# Substitutions in a minibinder against a gammaproteobacterial nuclease-domain protein

The target is a Phage-Barnase-EndoU-ColicinE5/D-RelE like nuclease 2 domain-containing protein from Gammaproteobacteria.

Target sequence: MLVNAAPLIKEAADQQTWIDLALPDLRTLSRELRSAAIEEVKRAEDAEGALKILSDHFGFVDESLLAVTILTPVGNVAILRDKLAHIVEKRPDSRERYVRHAIDTLTGPFEVWKVLYDNGGYRMAFINAYEAKNDMLVVVDVRNGHVLWNFMHAPARAMNKHRQGELLYKRYILEDKEKGSHLAALNI

Starting 64-residue minibinder: SEEEKRERMVRRFAAVNRALLRRGLPALIGSVYEGKTPEELLADVEKRYGEEILAEVREIYRRL

Structure prediction before any mutation:
């Protein structure tokens, strides 16, 4: 039996992209704009171990604690204990290795985008790029409001595809030389 | 303003957590710090991570 009966939710058409806004290409992002490297967590042997890694890092210190909140530049994001298992369910992906990157990306993202769906819902894509021998990007996908849905490691090409919709936050300033900043002239 | 205070708190938490994560240490999850004064937060940092980390966090807070 195919799973085609699952709800089909599509992104709204014709949303702005990073190209339309003249933002930097992640594939060639300069080193100084990248976050410092973070060491991966060791891969767990199975989904139960992977779930424990997530629970521990997100601070589920008490068995009765069902939710925690993480502060981000665009508001609080809830992390629900019962929503963690699906993130690490596919063992070849071993996403628990990137839990530190996910937290770092939630708290100090390179960019945050609000992407609308055609059903009136949205997701927020938290984007980050790292300065490391593993030149990887982490997408933190926050769906159905402000609840952590998923995170993943992805190559820069795939990360650019997530940069669409409403840009809610950027960690950098686009240079505008036409405003005549005297700060550059003060480098005596 | 309340908006400026929030933005400052966000920058501080981001910088602190980045420093912790780069050292392989557990991050500070935001719900732990709601309603706490800077003094209370720094005391928690010392208790959890020790004096060396506390000194770094104090410098981050001073800078930001």
């Amino acid at each position: 039996m195919l799973v085609n009966a699952a709800p089909l939710i599509k992104e709204a058409a014709d949303q702005q992209t990073w190209i339309d806004l003249a933002l930097p290409d992640l594939r060639t992002l300069s080193r100084e704009l990248r976050s410092a490297a973070i060491e991966e967590v060791k891969r767990a042997e199975d989904a139960e171990g992977a779930l424990k890694i997530l629970s521990d890092h997100f601070g589920f210190v008490d068995e009765s604690l069902l939710a925690v909140t993480i502060l981000t530049p665009v508001g609080n994001v809830a992390i629900l204990r019962d929503k963690l298992a699906h993130i690490v369910e596919k063992r070849p992906d071993s996403r628990e290795r990137y839990v530190r990157h996910a937290i770092d990306t939630l708290t100090g993202p390179f960019e945050v985008w609000k992407v609308l769906y055609d059903n009136g819902g949205y997701r927020m894509a938290f984007i980050n790029a790292y300065e490391a021998k593993n030149d990887m990007l982490v997408v933190v996908d926050v769906r159905n409001g402000h609840v952590l849905w998923n995170f993943m490691h992805a190559p820069a090409r795939a990360m650019n595809k997530h940069r669409q919709g409403e840009l809610l936050y950027k960690r950098y300033i686009l240079e505008d030389k036409e405003k005549g900043s005297h700060l550059a002239a003060l480098n005596i | 303003s309340e908006e400026e205070k929030r933005e400052r708190m966000v920058r501080r938490f981001a910088a602190v957590n980045r420093a912790l994560l780069r050292r392989g240490l557990p991050a500070l999850i935001g719900s732990v710090y709601e309603g706490k004064t800077p003094e209370e937060l720094l005391a928690d940092v010392e208790k959890r991570y020790g004096e060396e980390i506390l000194a770094e966090v104090r410098e981050i807070y001073r800078r930001l």

The site on the target includes a strand running from Val68 to Leu71, the following loop with Pro73, and a helix bearing Arg100, Ile103, Asp104 and Thr107. The binder's first helix spans these elements: Met9, Val10 and Phe13 meet target Leu71, Arg18 forms a salt bridge with target Asp104, and Leu21 lies against the target helix. In the ensuing binder loop, Ile29 touches target Phe58 and Val68, while Gly30 and Ser31 make backbone hydrogen bonds with target Thr69.

All structures and outcomes here come from computation, not from an assay. Each mutant is built on, and compared with, the working design, meaning the best so far. Substitutions always refer to the binder.

## The first helix and the strand-pairing loop

Arg6→Lys/Val10→Ala/Arg18→His lowers predicted affinity. The binder shifts, Lys6 makes no steady contact, and Ala10 only grazes the target's Leu71–Pro73 stretch, where valine was seated. His18 hydrogen-bonds to target Asp104 and touches Ile38, but the salt bridge is gone. Losing that charge pair may matter, although the three effects cannot be separated.

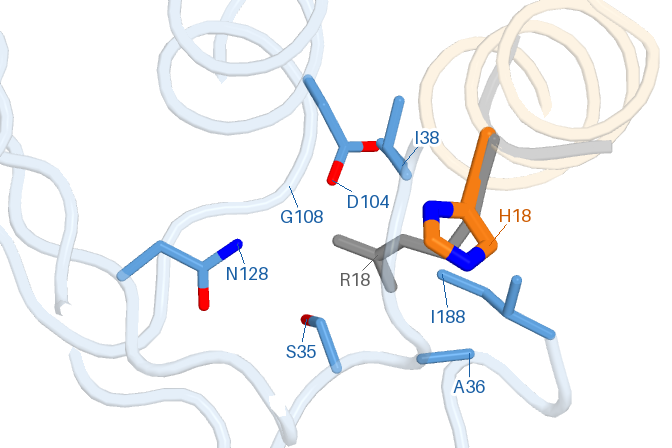
Arg18→His near target Ile38, Asp104 and Gly108, with the old side chain gray, the new one orange and target residues blue. Each close-up shows one of several predicted models, with close polar atoms joined by dashes; a bond that most other predictions lack is treated as absent in the text.

With Ser31→Arg, the modelled interaction gets weaker. Serine lay against target Thr69 and paired with its backbone, whereas arginine touches target Leu65 instead. Binder Met9 also loses target Leu71, suggesting that a disturbance at the strand reaches the first helix.

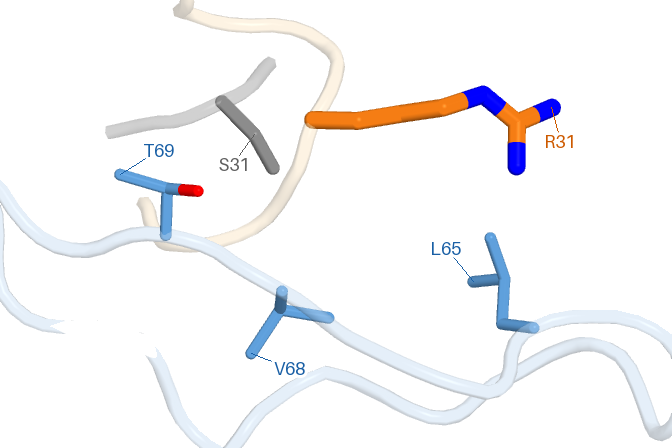
Ser31→Arg with target Leu65, Val68 and Thr69.

Arg18→Gln/Ala27→Leu/Ile29→Leu ranks far lower, and the model cannot place it reliably. Glutamine lacks the charge to pair with target Asp104, and the two leucines reshape the loop facing target Ile103, Phe58 and Val68. Any of these could be responsible.

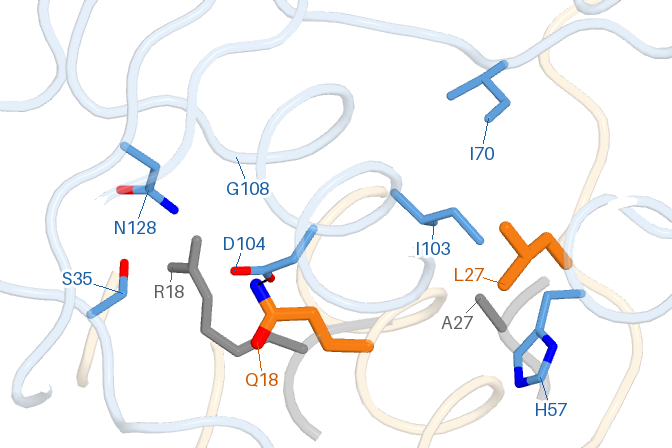
Arg18→Gln and Ala27→Leu with target His57, Ile70, Ile103 and Asp104.

Predicted affinity falls sharply with Ser31→Asn. Although still small and polar, asparagine keeps no steady contact with the target. As with arginine, the backbone link to target Thr69 disappears, so serine appears to support strand pairing better in this design.

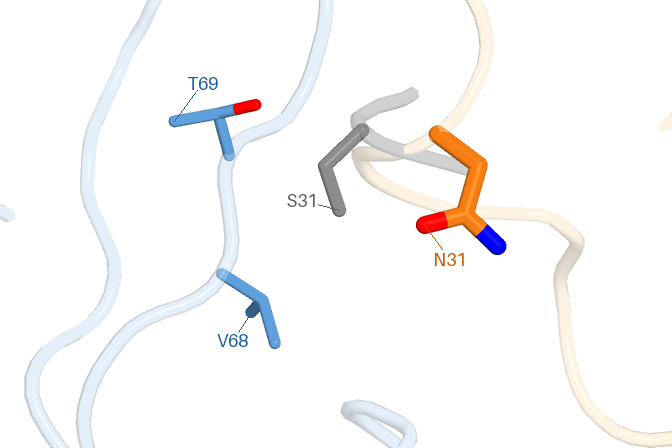
Ser31→Asn beside target Val68 and Thr69.

Ala14→His/Leu21→Gln/Gly30→Asn comes out behind in the prediction. His14 adds a hydrogen bond to target Asp104, and Gln21 adds one to the backbone of target Arg100. However, Gln21 gives up leucine's packing on target Ile103 and Asp104, and Asn30 loses the backbone bond to target Thr69. The new polar contacts apparently do not compensate.

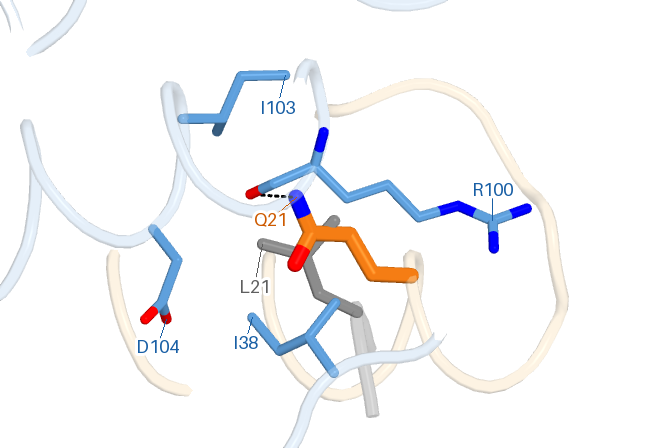
Leu21→Gln among target Ile38, Arg100, Ile103 and Asp104.

Gly24→Glu/Ala27→Glu/Glu34→Pro ranks much lower and yields no dependable complex. The original residues only skim target Arg100, Ile103 and Thr69, respectively, so lost contacts explain little. Replacing a glycine and introducing a proline could alter the loop's shape.

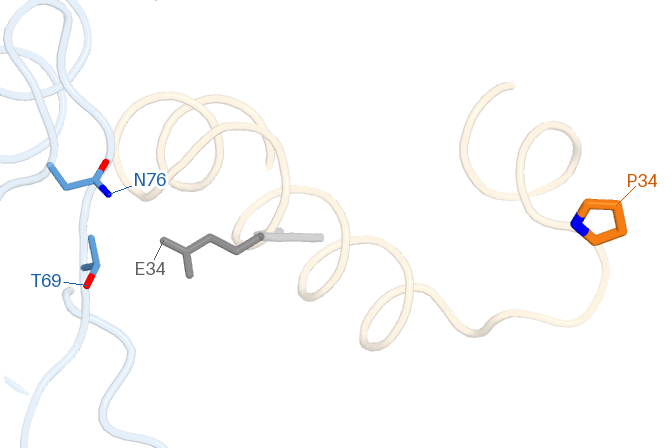
Glu34→Pro near target Thr69 and Asn76, with the mutant overlaid on the earlier pose.

## The target helix and the neighboring strand

Leu21→Trp/Pro26→Arg/Leu41→Ile raises predicted affinity and becomes the working design. Trp21 keeps leucine's contacts with target Arg100, Ile103 and Asp104 and also reaches Ile38. Its broad ring plausibly suits this mix of hydrophobic groups and the aliphatic parts of charged side chains. Arg26 newly touches target His57, while position 41 stays off the interface. As the pose shifts, binder Arg6 and Arg18 gain hydrogen bonds to the backbones of target Pro73 and Ala36, respectively, and Arg18 leaves the like-charged target Arg171. No single substitution can be credited.

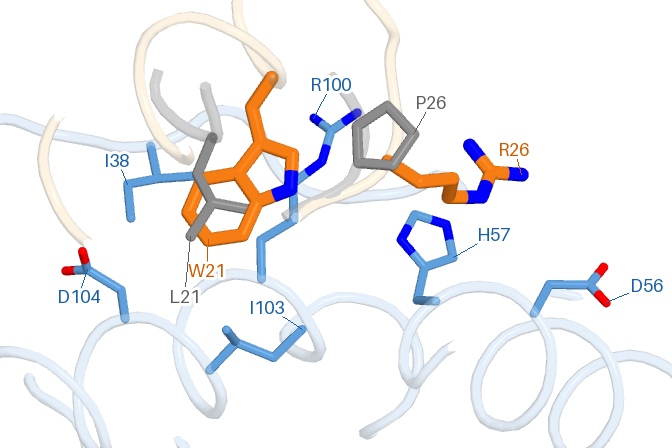
Leu21→Trp and Pro26→Arg with target Ile38, His57, Arg100, Ile103 and Asp104.

Gly30→Ser makes the modelled interaction much weaker. The binder adopts a different pose, in which serine merely brushes target Leu71 and glycine's backbone bond to target Thr69 is absent. In this sequence, the added side chain seems to be incompatible with the existing arrangement.

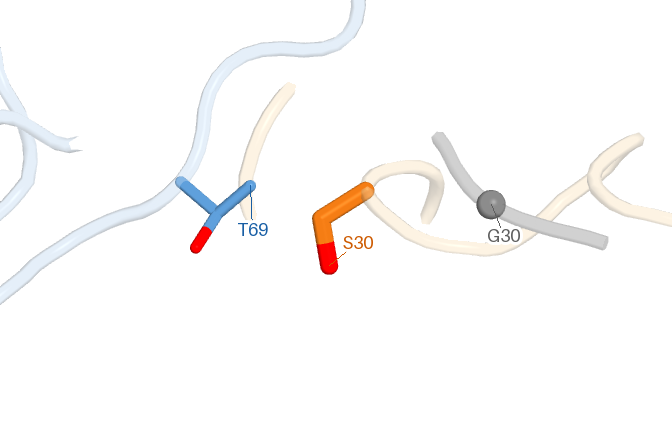
Gly30→Ser near target Thr69, with the previous binder overlaid on the new pose.

Arg11→Leu/Arg18→Lys/Ser31→Asn leaves predicted affinity about level and is not carried forward. Lys18 retains the salt bridge to target Asp104 but loses Ala36 and Ile38. Asn31 trades target Thr69 for Val68, and Leu11 leaves target Ile188. In the shifted pose, binder Glu7 gains target Tyr169, and binder Arg12 and Tyr61 gain target Leu186. These contacts may offset the losses, and the earlier penalty for Asn31 evidently depends on context.

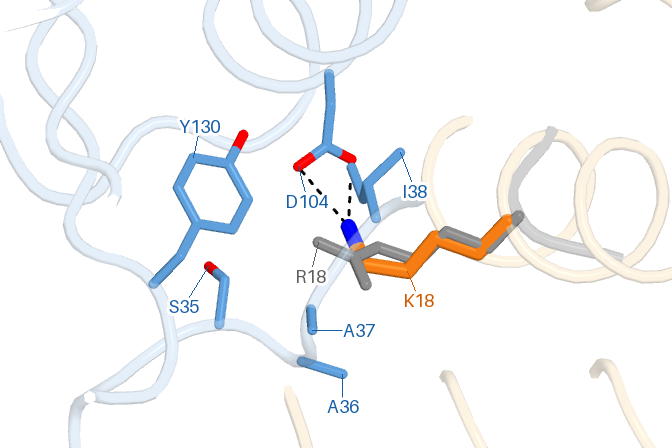
Arg18→Lys with target Ala36, Ile38 and Asp104.

## The face of the first helix

The single substitution Arg6→Phe ranks far lower, with no reliable placement on the target. Arg6 lay along target Leu71 and Pro73 and hydrogen-bonded to the Pro73 backbone. A rigid phenyl ring cannot donate such a bond, so this position probably needs more than hydrophobic surface.

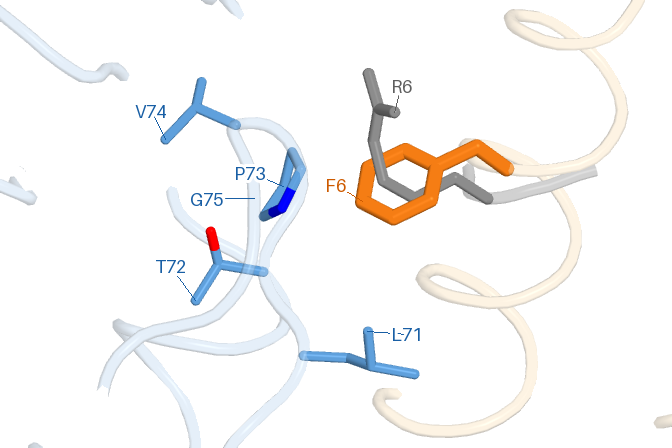
Arg6→Phe beside the target segment from Leu71 to Gly75.

Phe13→Trp also brings a large drop in predicted affinity. In the working design, Phe13 only grazes target Thr107, and tryptophan makes similarly slight contact with target Leu71. The binder shifts, Met9 and Val10 both lose target Leu71, and Arg6 loses its bond to target Pro73. The larger ring may push the helix out of position.

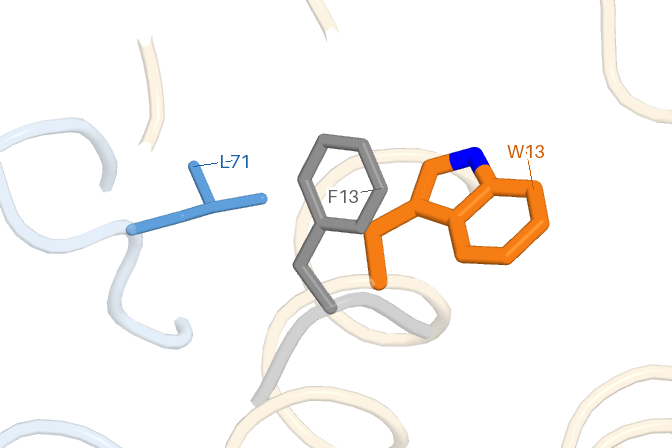
Phe13→Trp near target Leu71, with the previous binder overlaid on the new pose.

Phe13→Tyr/Arg18→Leu/Glu34→Gln comes out far behind in the prediction, and its position on the target is unresolved. Leu18 can form neither the salt bridge to target Asp104 nor the hydrogen bond to target Ala36. That is a plausible cause, though Tyr13 also adds a hydroxyl at a seemingly sensitive position. Glu34 had little target contact to lose.

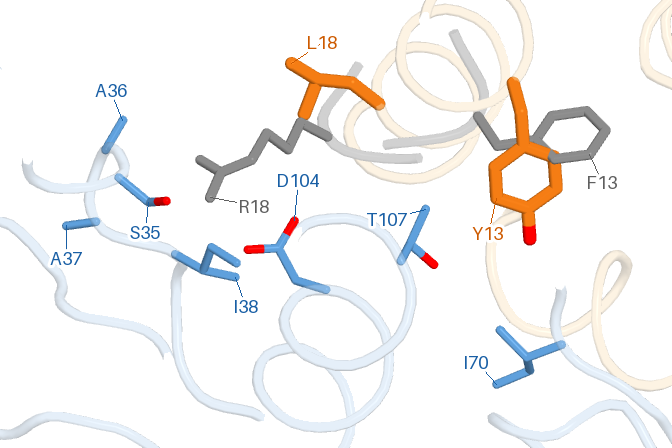
Arg18→Leu and Phe13→Tyr with target Ala36, Ile38, Asp104 and Thr107, the mutant overlaid on the earlier pose.

For Val10→Arg/Arg18→Leu/Trp21→Phe, predicted affinity falls steeply and no credible complex emerges. Three contact points change together. A long, charged residue replaces valine against target Leu71–Pro73, the charge partner of target Asp104 is removed, and a smaller ring faces target Ile38 and Ile103. Their individual costs are unknown.

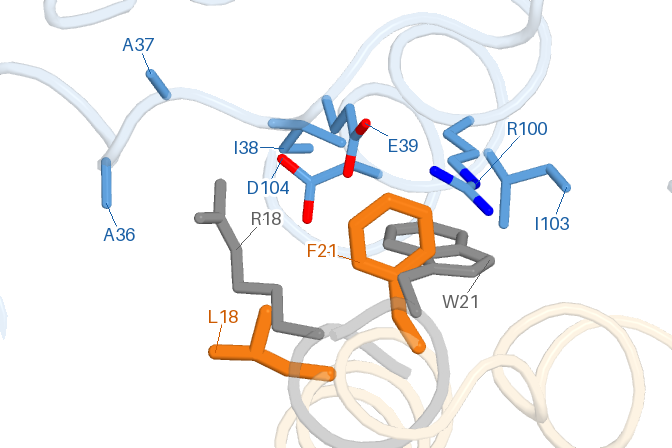
Trp21→Phe and Arg18→Leu with target Ile38, Arg100, Ile103 and Asp104, the mutant overlaid on the earlier pose.

## Contacts around target Leu71 and Pro73

With Val10→Ala/Arg26→Pro/Pro38→Phe, the modelled interaction gets stronger, and this mutant becomes the working design. Ala10 keeps all of valine's partners: target Leu71, Thr72 and Pro73. Binder Arg6 gains target Val74, and binder Glu7 gains target Pro73 and Tyr169, as if the smaller residue lets the helix settle closer. Pro26 gives up target His57, binder Ala27 and Ile29 lose target Ile103, and binder Phe38 makes no steady contact. Alanine also appeared in the first, lower-ranking mutant, so any benefit may depend on the accompanying residues.

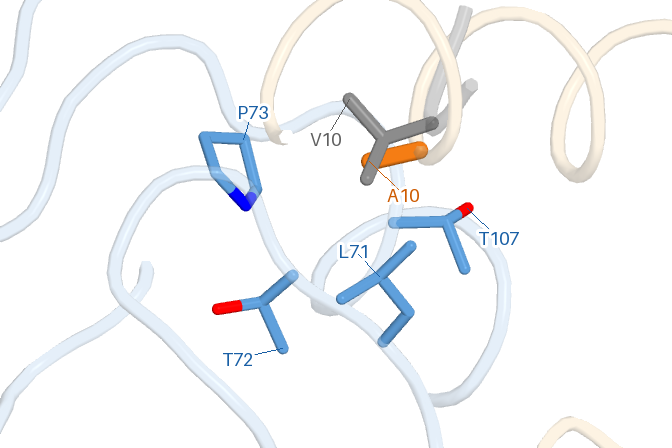
Val10→Ala against target Leu71, Thr72, Pro73 and Thr107.

Ala10→Val/Trp21→Leu/Ile53→Val ranks much lower. Val10 touches the same target residues as alanine, but the pose shifts and binder Arg6 loses target Leu71, Pro73 and Val74. Leu21 no longer reaches target Ile38, binder Arg18 again approaches target Arg171, and position 53 remains away from the target. The result supports Ala10 and Trp21 as a pair without isolating either.

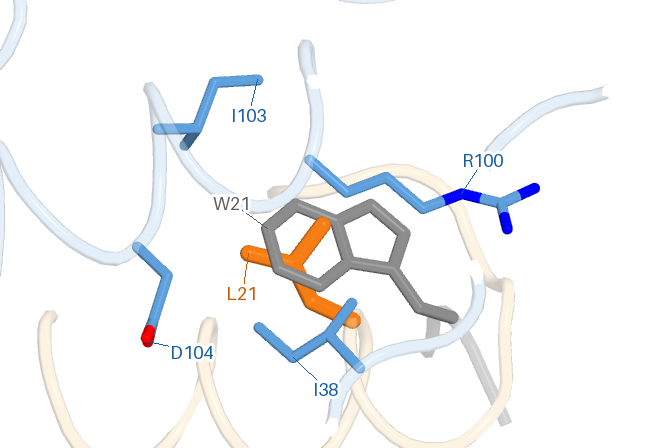
Trp21→Leu with target Ile38, Arg100, Ile103 and Asp104.

Predicted affinity drops heavily for Ala10→Arg/Ala14→Phe/Ile29→Asp, which the model cannot seat with confidence. Bulky residues replace two alanines that fitted against target Leu71–Pro73 and Thr107. A carboxylate also replaces the isoleucine on target Phe58 and Val68. Crowding and burial of charge are both plausible explanations.

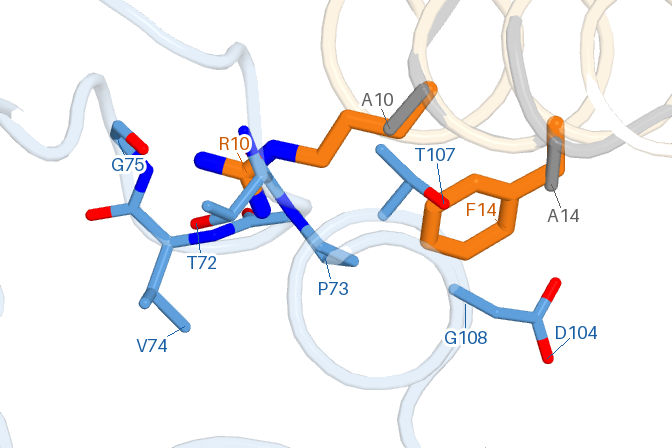
Ala10→Arg and Ala14→Phe with target Thr72, Pro73, Asp104 and Thr107, the mutant overlaid on the earlier pose.

Ala10→Asp/Tyr61→His/Arg62→Gln falls far behind in the prediction, again without a trustworthy pose. Aspartate would bring a charge against the largely nonpolar target Leu71–Pro73 surface. The mutant also replaces Tyr61, which rested on target Ile188, whereas Arg62 had no steady contact. Position 10 is a likely but unproven source of the loss.

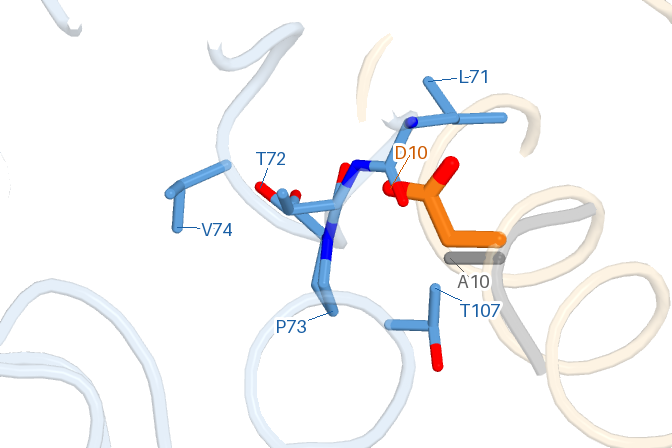
Ala10→Asp with target Leu71, Thr72 and Pro73, the mutant overlaid on the earlier pose.

Gly30→Ser, made on the current working design, raises predicted affinity and is kept. In place of glycine's backbone bond to target Thr69, serine packs against target Ile70 and Leu71 and hydrogen-bonds to the Leu71 backbone. Binder Arg18 gains a hydrogen bond to target Ser35. Binder Ser31 loses one bond to target Thr69 but remains paired with it. The same substitution ranked far lower before Val10→Ala/Arg26→Pro/Pro38→Phe, so that background changes its effect. Ala10 may make room near target Leu71, although this is not tested separately.

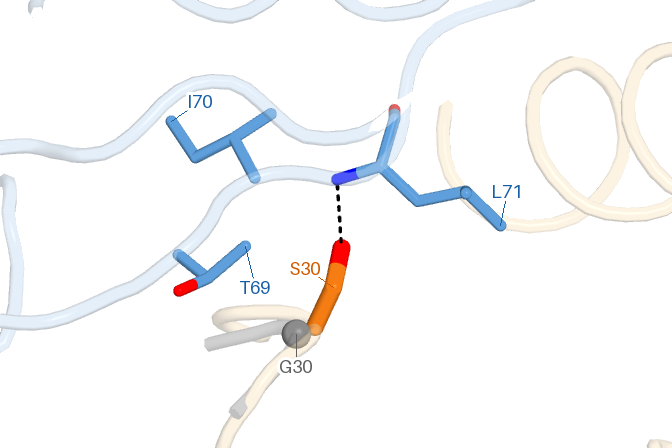
Gly30→Ser along target Thr69, Ile70 and Leu71.

## The assembled interface

This last mutant is the best overall. It ranks far above the starting design and has a confidently predicted interface. It carries Val10→Ala/Leu21→Trp/Gly30→Ser/Pro38→Phe/Leu41→Ile, with position 26 back at proline.

Final sequence: SEEEKRERMARRFAAVNRALWRRGLPALISSVYEGKTFEEILADVEKRYGEEILAEVREIYRRL

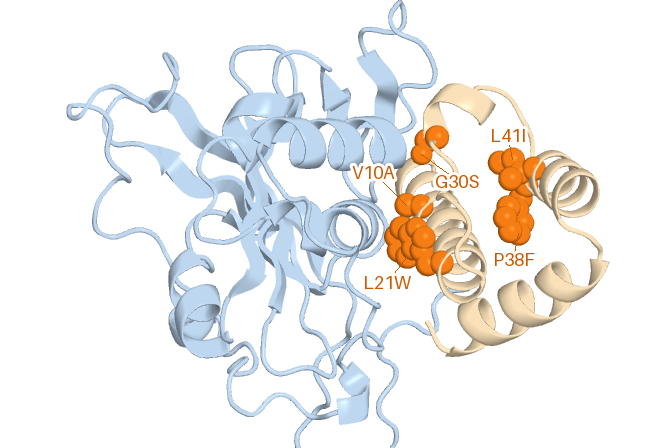
The whole final complex, with the target pale blue, the binder pale orange and side chains that differ from the start as orange spheres.

At the target's Leu71–Pro73 stretch, the predictions favor close, mostly nonpolar packing from binder Met9 and a small residue at position 10, alanine in the best design. Binder Arg6 adds a hydrogen bond to the target Pro73 backbone, and binder Glu7 adds one to target Tyr169. Phenylalanine at 6 and tryptophan at 13 are each strongly disfavored, as is every mutant with a charge at 10.

On the target helix, the predictions favor a positive residue at binder position 18 to pair with target Asp104. Arginine is retained, lysine is tolerated in one combination, and all mutants with histidine, glutamine or leucine there rank lower. At binder position 21, the evidence points to a large aromatic side chain, tryptophan, spanning target Ile38, Arg100, Ile103 and Asp104.

Along the target strand, the favored binder keeps hydrophobic Ile29 on target Phe58 and Val68, and Ser31 paired with target Thr69. Larger residues at 31 are best avoided, since both rank lower when introduced alone. Position 30 is best kept small, and whether the predictions favor glycine or serine there depends on the rest of the binder.